The target was the tellurite resistance protein TerB from Enhygromyxa salina.

Target sequence: MAERDRILASLRVWVATAWADGTIADPERAALRRLIGYAQISEAEKAEAQTWLDSPINLEVGDLHELSLVRRQFIYRVAAALTRVDDNVDSAERALLDKLRAALDVDPGEAAEPDPE

Starting minibinder sequence: PSKLERIIERLREVGIATAKRFLKENPGADPARRRRARRVVRSLEAGGDPDANWRALMPVVEG

This is the structural model for those sequences.
Amino acid sequence: MAERDRILASLRVWVATAWADGTIADPERAALRRLIGYAQISEAEKAEAQTWLDSPINLEVGDLHELSLVRRQFIYRVAAALTRVDDNVDSAERALLDKLRAALDVDPGEAAEPDPE
Amino acid sequence: PSKLERIIERLREVGIATAKRFLKENPGADPARRRRARRVVRSLEAGGDPDANWRALMPVVEG
């Protein structure tokens, strides 16, 4: 899998996470636009990813096993950070994060602050 | 702080944690990779833009 494909898979997971309850909050949309804009992918790929913010997309988990452990952990931690910003994590978001954690095969505590040092 | 600013701060925290974990778990990794990871930590802790640091972080910490 090429690095561009790994970047797109990450972005797609995060956008799908933001759509967990069928809606996307403005702060999540804005953050995801910035992440897409800085991604090292083609302009056509950026344009496609930006359209994902306009209507709900499904979480695709089938290819996540191919990613490195570090990337899988990073994907989960960003997804959790996106869903917890307003302290209003609903049941759909919790269910999607649980599905994602299982598909990524990562510890539930990966979103916790790291130890100092 | 706005909701967007809070998301950006959490992304900064995730970036710092990711780079620090790499350094802790990989003391024998290539010195150049370790040096770049330390640079990312310093930049983010000094308030560096997490979006700009995204491009540097993943290649450094992926094995």

All structures and outcomes described here were predicted by computation, and none was measured in an experiment.

With R10E, the first design was predicted to bind less well than the starting sequence. Arg10, on helix 1 of the binder, had rested against target Ala81, whereas the glutamate variant could not be placed reliably on the target. The shorter side chain or the reversed charge may have been responsible.

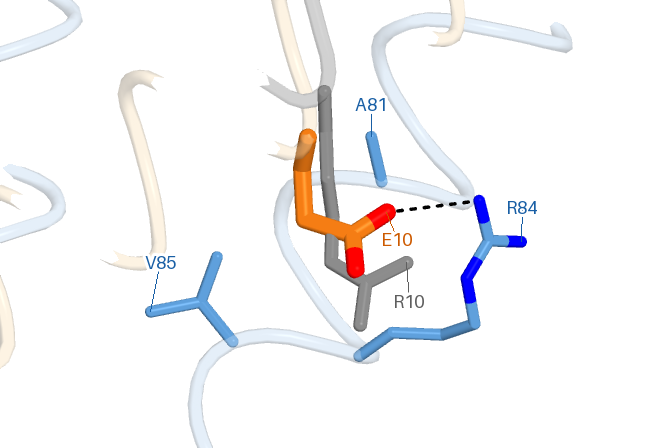
R10E is shown near target Ala81, Arg84 and Val85, with the old side chain in gray, the new one in orange and target residues in blue. The close-ups each come from a single predicted structure, whose polar contacts are dashed; the description keeps to bonds found in a majority of the models.

The binder bearing I7V, also on helix 1, was predicted to stick to TerB far worse than the parent sequence. Binder Ile7 had packed against target Pro27, Glu28, Ala31 and Val85, and with valine no dependable binding pose emerged. Valine keeps the branching of isoleucine but is one carbon smaller, which suggested that this patch needed the full reach of the side chain.

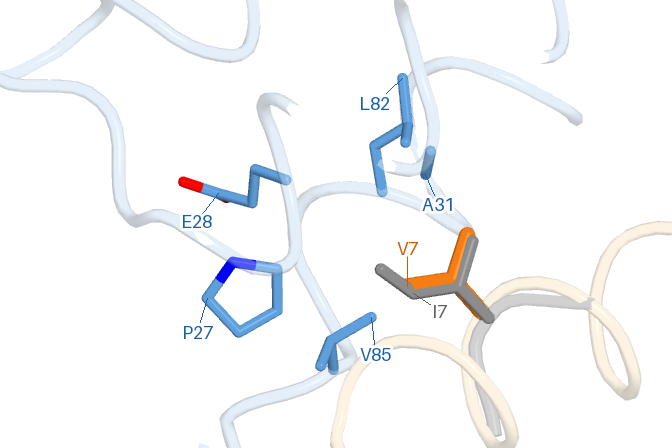
I7V is shown with target Pro27, Glu28, Ala31, Leu82 and Val85.

As a result of E62S, at the end of binder helix 3, predicted affinity increased. Glu62 had formed a salt bridge with target Arg71 and a hydrogen bond to target Ser68, but it also lay close to the like charge of target Glu3. Serine kept a hydrogen bond to Ser68, now involving backbone. Binder Gly63 gained backbone hydrogen bonds with target Glu3 and Ser68, and binder Leu57 met target Phe74. Relief of the repulsion and a better seated chain end plausibly outweighed the lost salt bridge. E62S was carried forward.

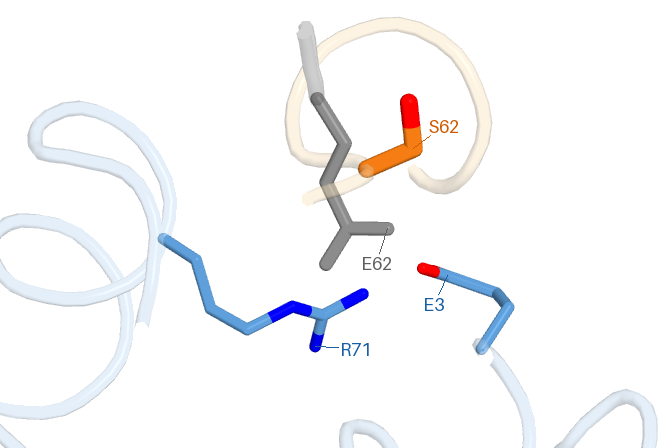
E62S is shown with target Glu3 and Arg71, with the old binder laid onto the new pose.

When L4I was introduced on helix 1, the parent sequence remained by far the better predicted binder. Binder Leu4 had lain against target Ala30 and Ala31, while the isoleucine design gave no trustworthy pose. The two residues are the same size, so shape was the likely cause: isoleucine branches next to the backbone, which can hinder close packing between helices.

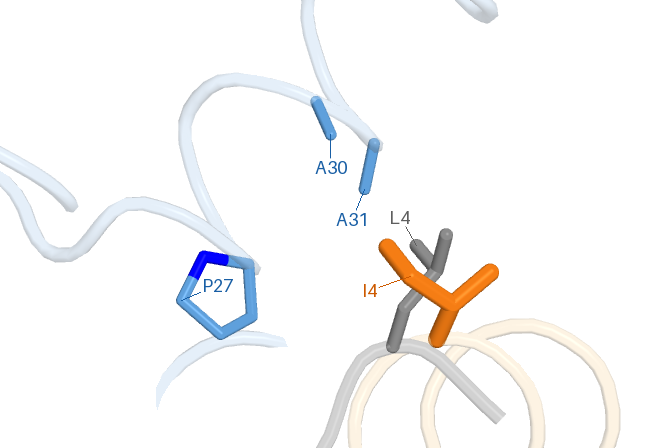
L4I is shown with target Pro27, Ala30 and Ala31.

The design carrying L4F was expected to bind about as well as the parent sequence. Phenylalanine preserved the contacts with target Ala30 and Ala31 and also reached target Arg34. The position evidently had room for a larger hydrophobic residue that, like leucine, was unbranched at the beta carbon. The extra contact brought no clear benefit, and Leu4 stayed.

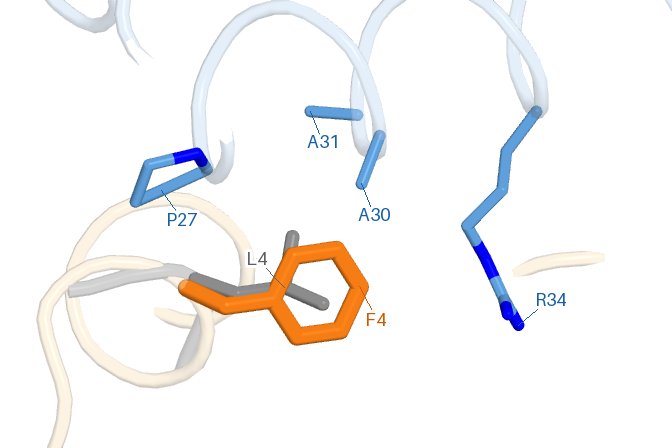
L4F is shown with target Pro27, Ala30, Ala31 and Arg34.

Following I8L on helix 1, computed affinity rose. Binder Ile8 had touched target Arg34, yet leucine made no consistent contact with the target. Elsewhere, binder Arg6 gained a salt bridge with target Asp86, and binder Arg10 left target Ala81. These contacts did not clearly explain the gain, although leucine's greater preference for helices may have helped. I8L joined E62S in the parent sequence.

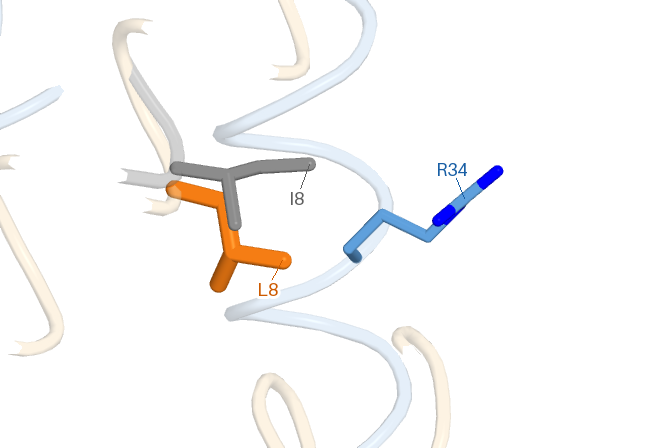
I8L is shown beside target Arg34.

With W54Y on helix 3, the design fell behind the parent sequence in predicted binding. Binder Trp54 had spanned target Ala31, Arg34, Leu35 and Tyr38. Tyrosine held on to Leu35 and Tyr38 and picked up target Phe74, but gave up the other two. Its smaller ring probably covered this face of the target helix less fully, and tryptophan was retained.

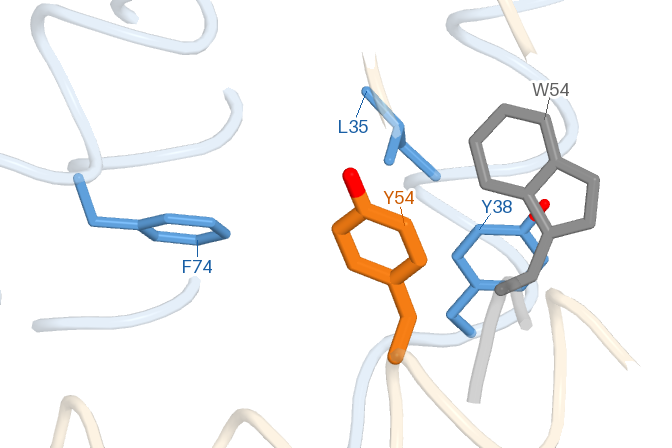
W54Y is shown with target Leu35, Tyr38 and Phe74, with the old binder superimposed on the new pose.

The binder bearing D51N, on helix 3, was modelled as binding far more weakly than the parent sequence. Binder Asp51 had formed a salt bridge with target Arg34, whereas asparagine only packed against target Arg34, Leu35 and Tyr38. Binder Trp54 also lost target Tyr38, and binder Val61 lost its backbone hydrogen bond to target Arg71. New contacts, including a salt bridge from binder Asp49 to Arg34, did not compensate. Because the two side chains are nearly the same size, the charge at position 51 appeared to be what mattered.

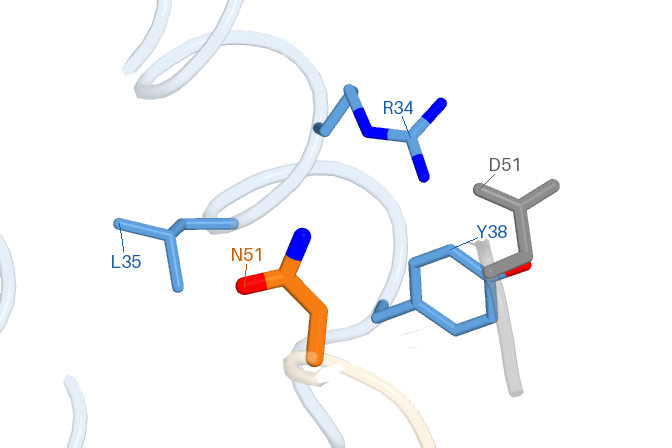
D51N is shown with target Arg34, Leu35 and Tyr38, with the old binder overlaid on the new pose.

After R21A on helix 1, predicted affinity held about level. Binder Arg21 had paired with target Glu110, while alanine only grazed target Arg77. Binder Leu8 came against target Arg34, and the salt bridge between binder Arg6 and target Asp86 disappeared. The two lost ion pairs seemed to contribute little overall, as is common when water competes for the charges. The substitution was not kept.

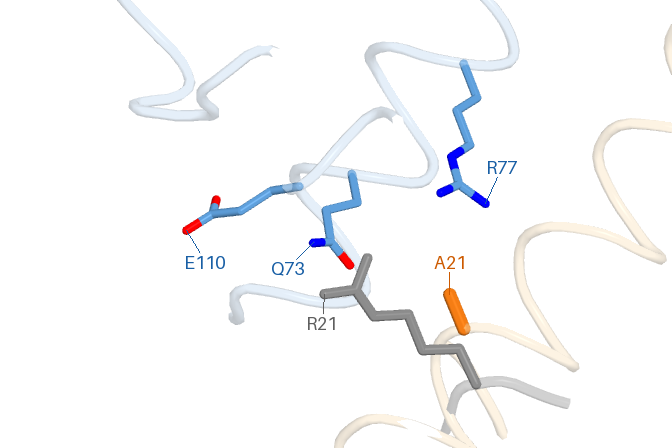
R21A is shown with target Gln73, Arg77 and Glu110.

Once S62W was made, the parent sequence was outperformed by a wide margin in predicted binding. Binder Ser62 had only brushed target Glu3 and Arg71. Tryptophan packed against target Arg6, Ile7, Leu67 and Arg71 and made a backbone hydrogen bond to that last residue. The pose shifted, bringing binder Leu8 onto target Arg34 and binder Arg10 and Leu11 onto target Ala81. The broad indole ring likely suited this mix of aliphatic residues and long arginine side chains, anchoring the end of helix 3. This design became the parent sequence.

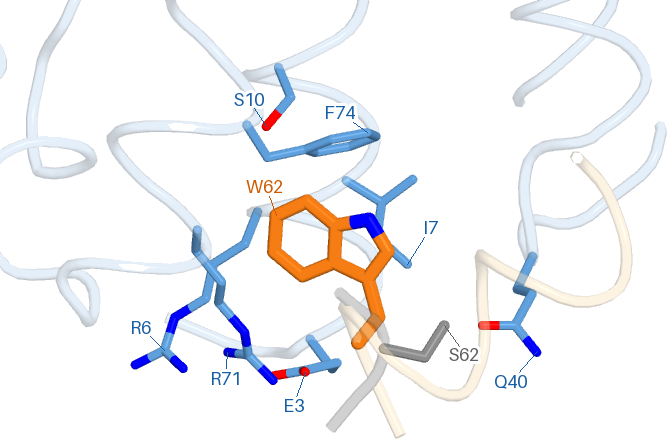
S62W is shown with target Glu3, Arg6, Ile7, Ser10, Gln40, Arg71 and Phe74.

The design with K3P was predicted to hold the target about as well as the parent sequence. Binder Lys3 had touched target Pro27 and formed a salt bridge with target Asp87, while sitting near the like charge of target Arg84. Proline kept only the Pro27 contact. Losing an attraction and a repulsion together may have balanced out, and proline is often tolerated in the first turn of a helix. Lys3 remained.

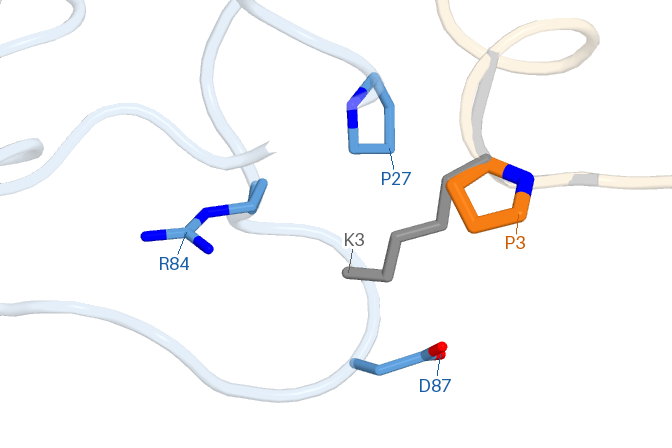
K3P is shown with target Pro27, Arg84 and Asp87.

As a result of W62L, computed affinity dropped sharply. Leucine still touched target Ile7, reached target Phe74 and Ile75, and made a backbone hydrogen bond to target Arg6. However, it lacked tryptophan's packing against target Arg6, Leu67 and Arg71, and binder Met58 lost target Gln40. Several contacts gained elsewhere did not make up the difference, so hydrophobicity alone was apparently not enough at this position.

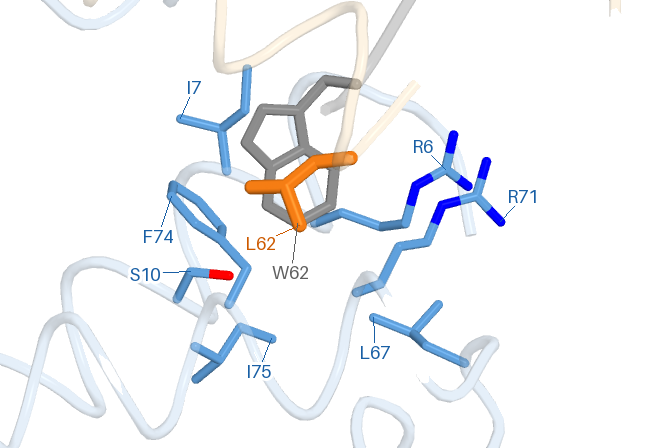
W62L is shown with target Arg6, Ile7, Ser10, Leu67, Arg71, Phe74 and Ile75.

With R21L, the design roughly matched the parent sequence in predicted binding. In the parent's pose, binder Arg21 now lay against target Val70 and hydrogen bonded to target Gln73. Leucine packed against both, while binder Glu25 reached target Leu69 and binder Val61 met target Arg71. Together with the alanine result, this suggested that position 21 demanded no particular chemistry. Arginine was left in place.

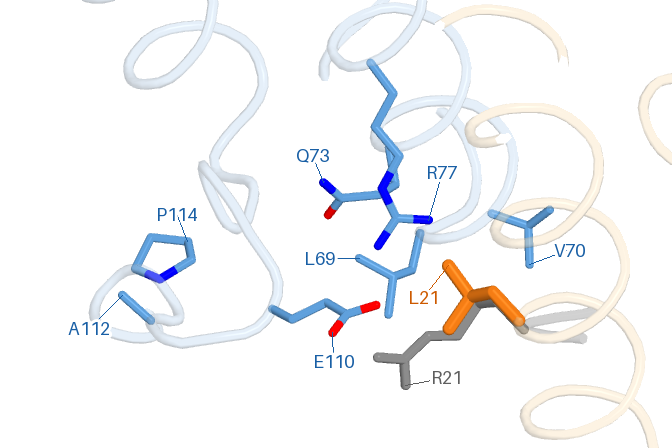
R21L is shown with target residues including Leu69, Val70, Gln73, Arg77 and Glu110.

The binder carrying R6K, on helix 1, was expected to stick about as well as the parent sequence. Binder Arg6 had formed a salt bridge with target Asp87, and lysine paired with the neighbouring Asp86 instead. This acidic target loop seemed to accept either positive side chain, and the parent sequence went unchanged.

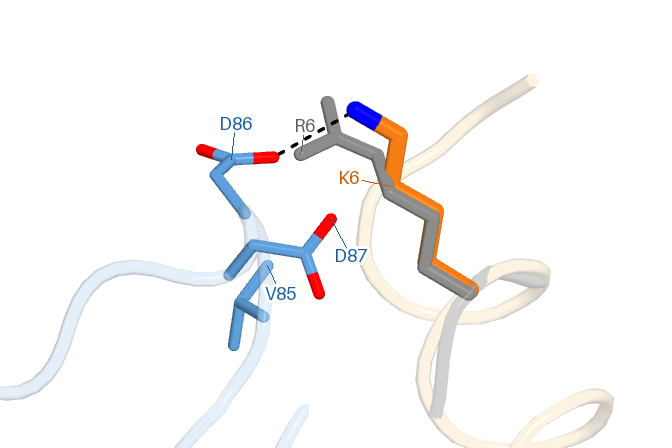
R6K is shown with target Val85, Asp86 and Asp87.

Following L57A on helix 3, predicted affinity fell steeply. Binder Leu57 had made only glancing contact with target Phe74, and alanine made no lasting target contact, a difference too small to explain the result. Elsewhere, binder Leu11, Glu25 and Met58 lost target Ala81, Val70 and Gln40, respectively, although binder Arg6 gained target Val85 and binder Trp62 gained target Trp14. Such scattered changes suggested that Leu57 helped hold the binder's helices in position.

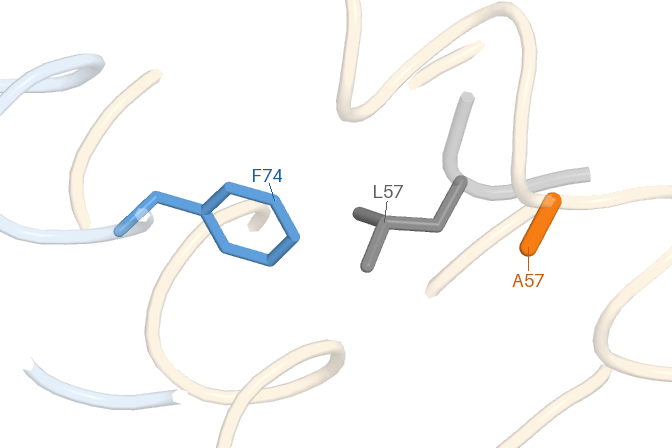
L57A is shown beside target Phe74.

When W62Q was introduced, the parent sequence stayed the better predicted binder. Glutamine packed only against target Glu3, giving up tryptophan's contacts with target Arg6, Ile7, Leu67 and Arg71. The pose moved: binder Phe22 and Trp54 gained contacts, while binder Leu8, Leu11 and Glu25 lost theirs with target Arg34, Ala81 and Val70. A flexible polar side chain presumably could not replace the flat surface of the indole.

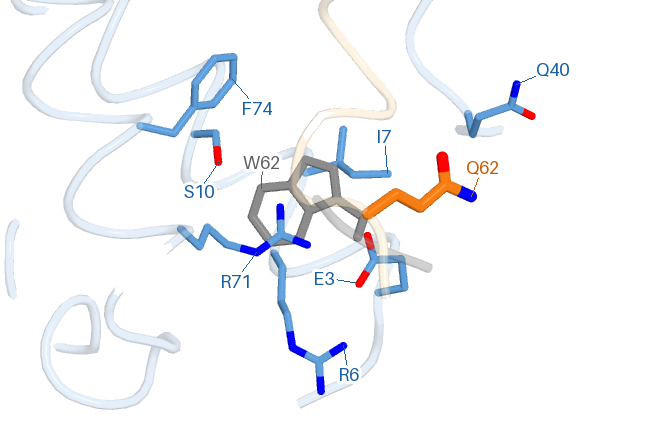
W62Q is shown with target Glu3, Arg6, Ile7, Ser10, Gln40, Arg71 and Phe74.

The best design overall was the one produced by S62W, which differed from the start by I8L/E62W. It was predicted to bind far better than the starting sequence, and its interface was modelled with confidence.

Final sequence: PSKLERILERLREVGIATAKRFLKENPGADPARRRRARRVVRSLEAGGDPDANWRALMPVVWG

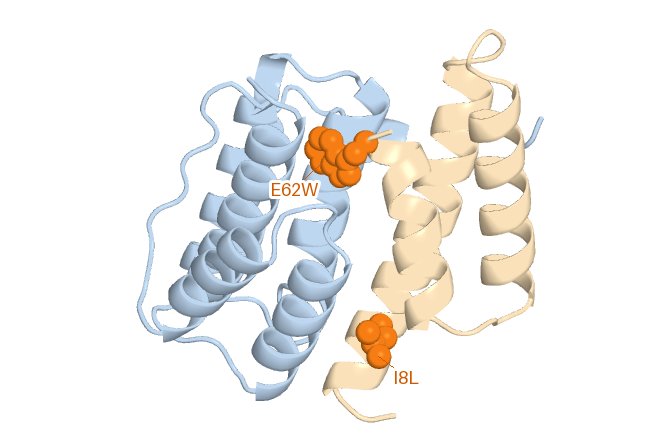
The final complex is shown with the target in pale blue, the binder in pale orange and the side chains changed by I8L/E62W as orange spheres.

Against TerB, the predictions favored a largely hydrophobic face built from binder helices 1 and 3. On helix 3, they preferred tryptophan at position 62, against target Arg6, Ile7, Leu67 and Arg71, and another at 54, against target Leu35 and Tyr38. They also favored a negative charge at 51 to meet target Arg34, and leucine at 57, probably for structural support. On helix 1, they favored leucine or phenylalanine at 4, over target Ala30 and Ala31, isoleucine at 7, by target Pro27 and Glu28, and leucine at 8. Arginine was preferred to glutamate at 10, where it finally paired with target Asp86. Binder Leu11, Val14, Thr18, Met58 and Val61 covered the patch around target Phe74 and Val78 but were never varied, while binder positions 3, 6 and 21 tolerated the substitutions tried.

The predictions argued against beta branching at binder position 4, smaller side chains at 7, 54 or 57, an acidic residue at 10, loss of the charge at 51, and glutamate, serine, leucine or glutamine in place of tryptophan at 62.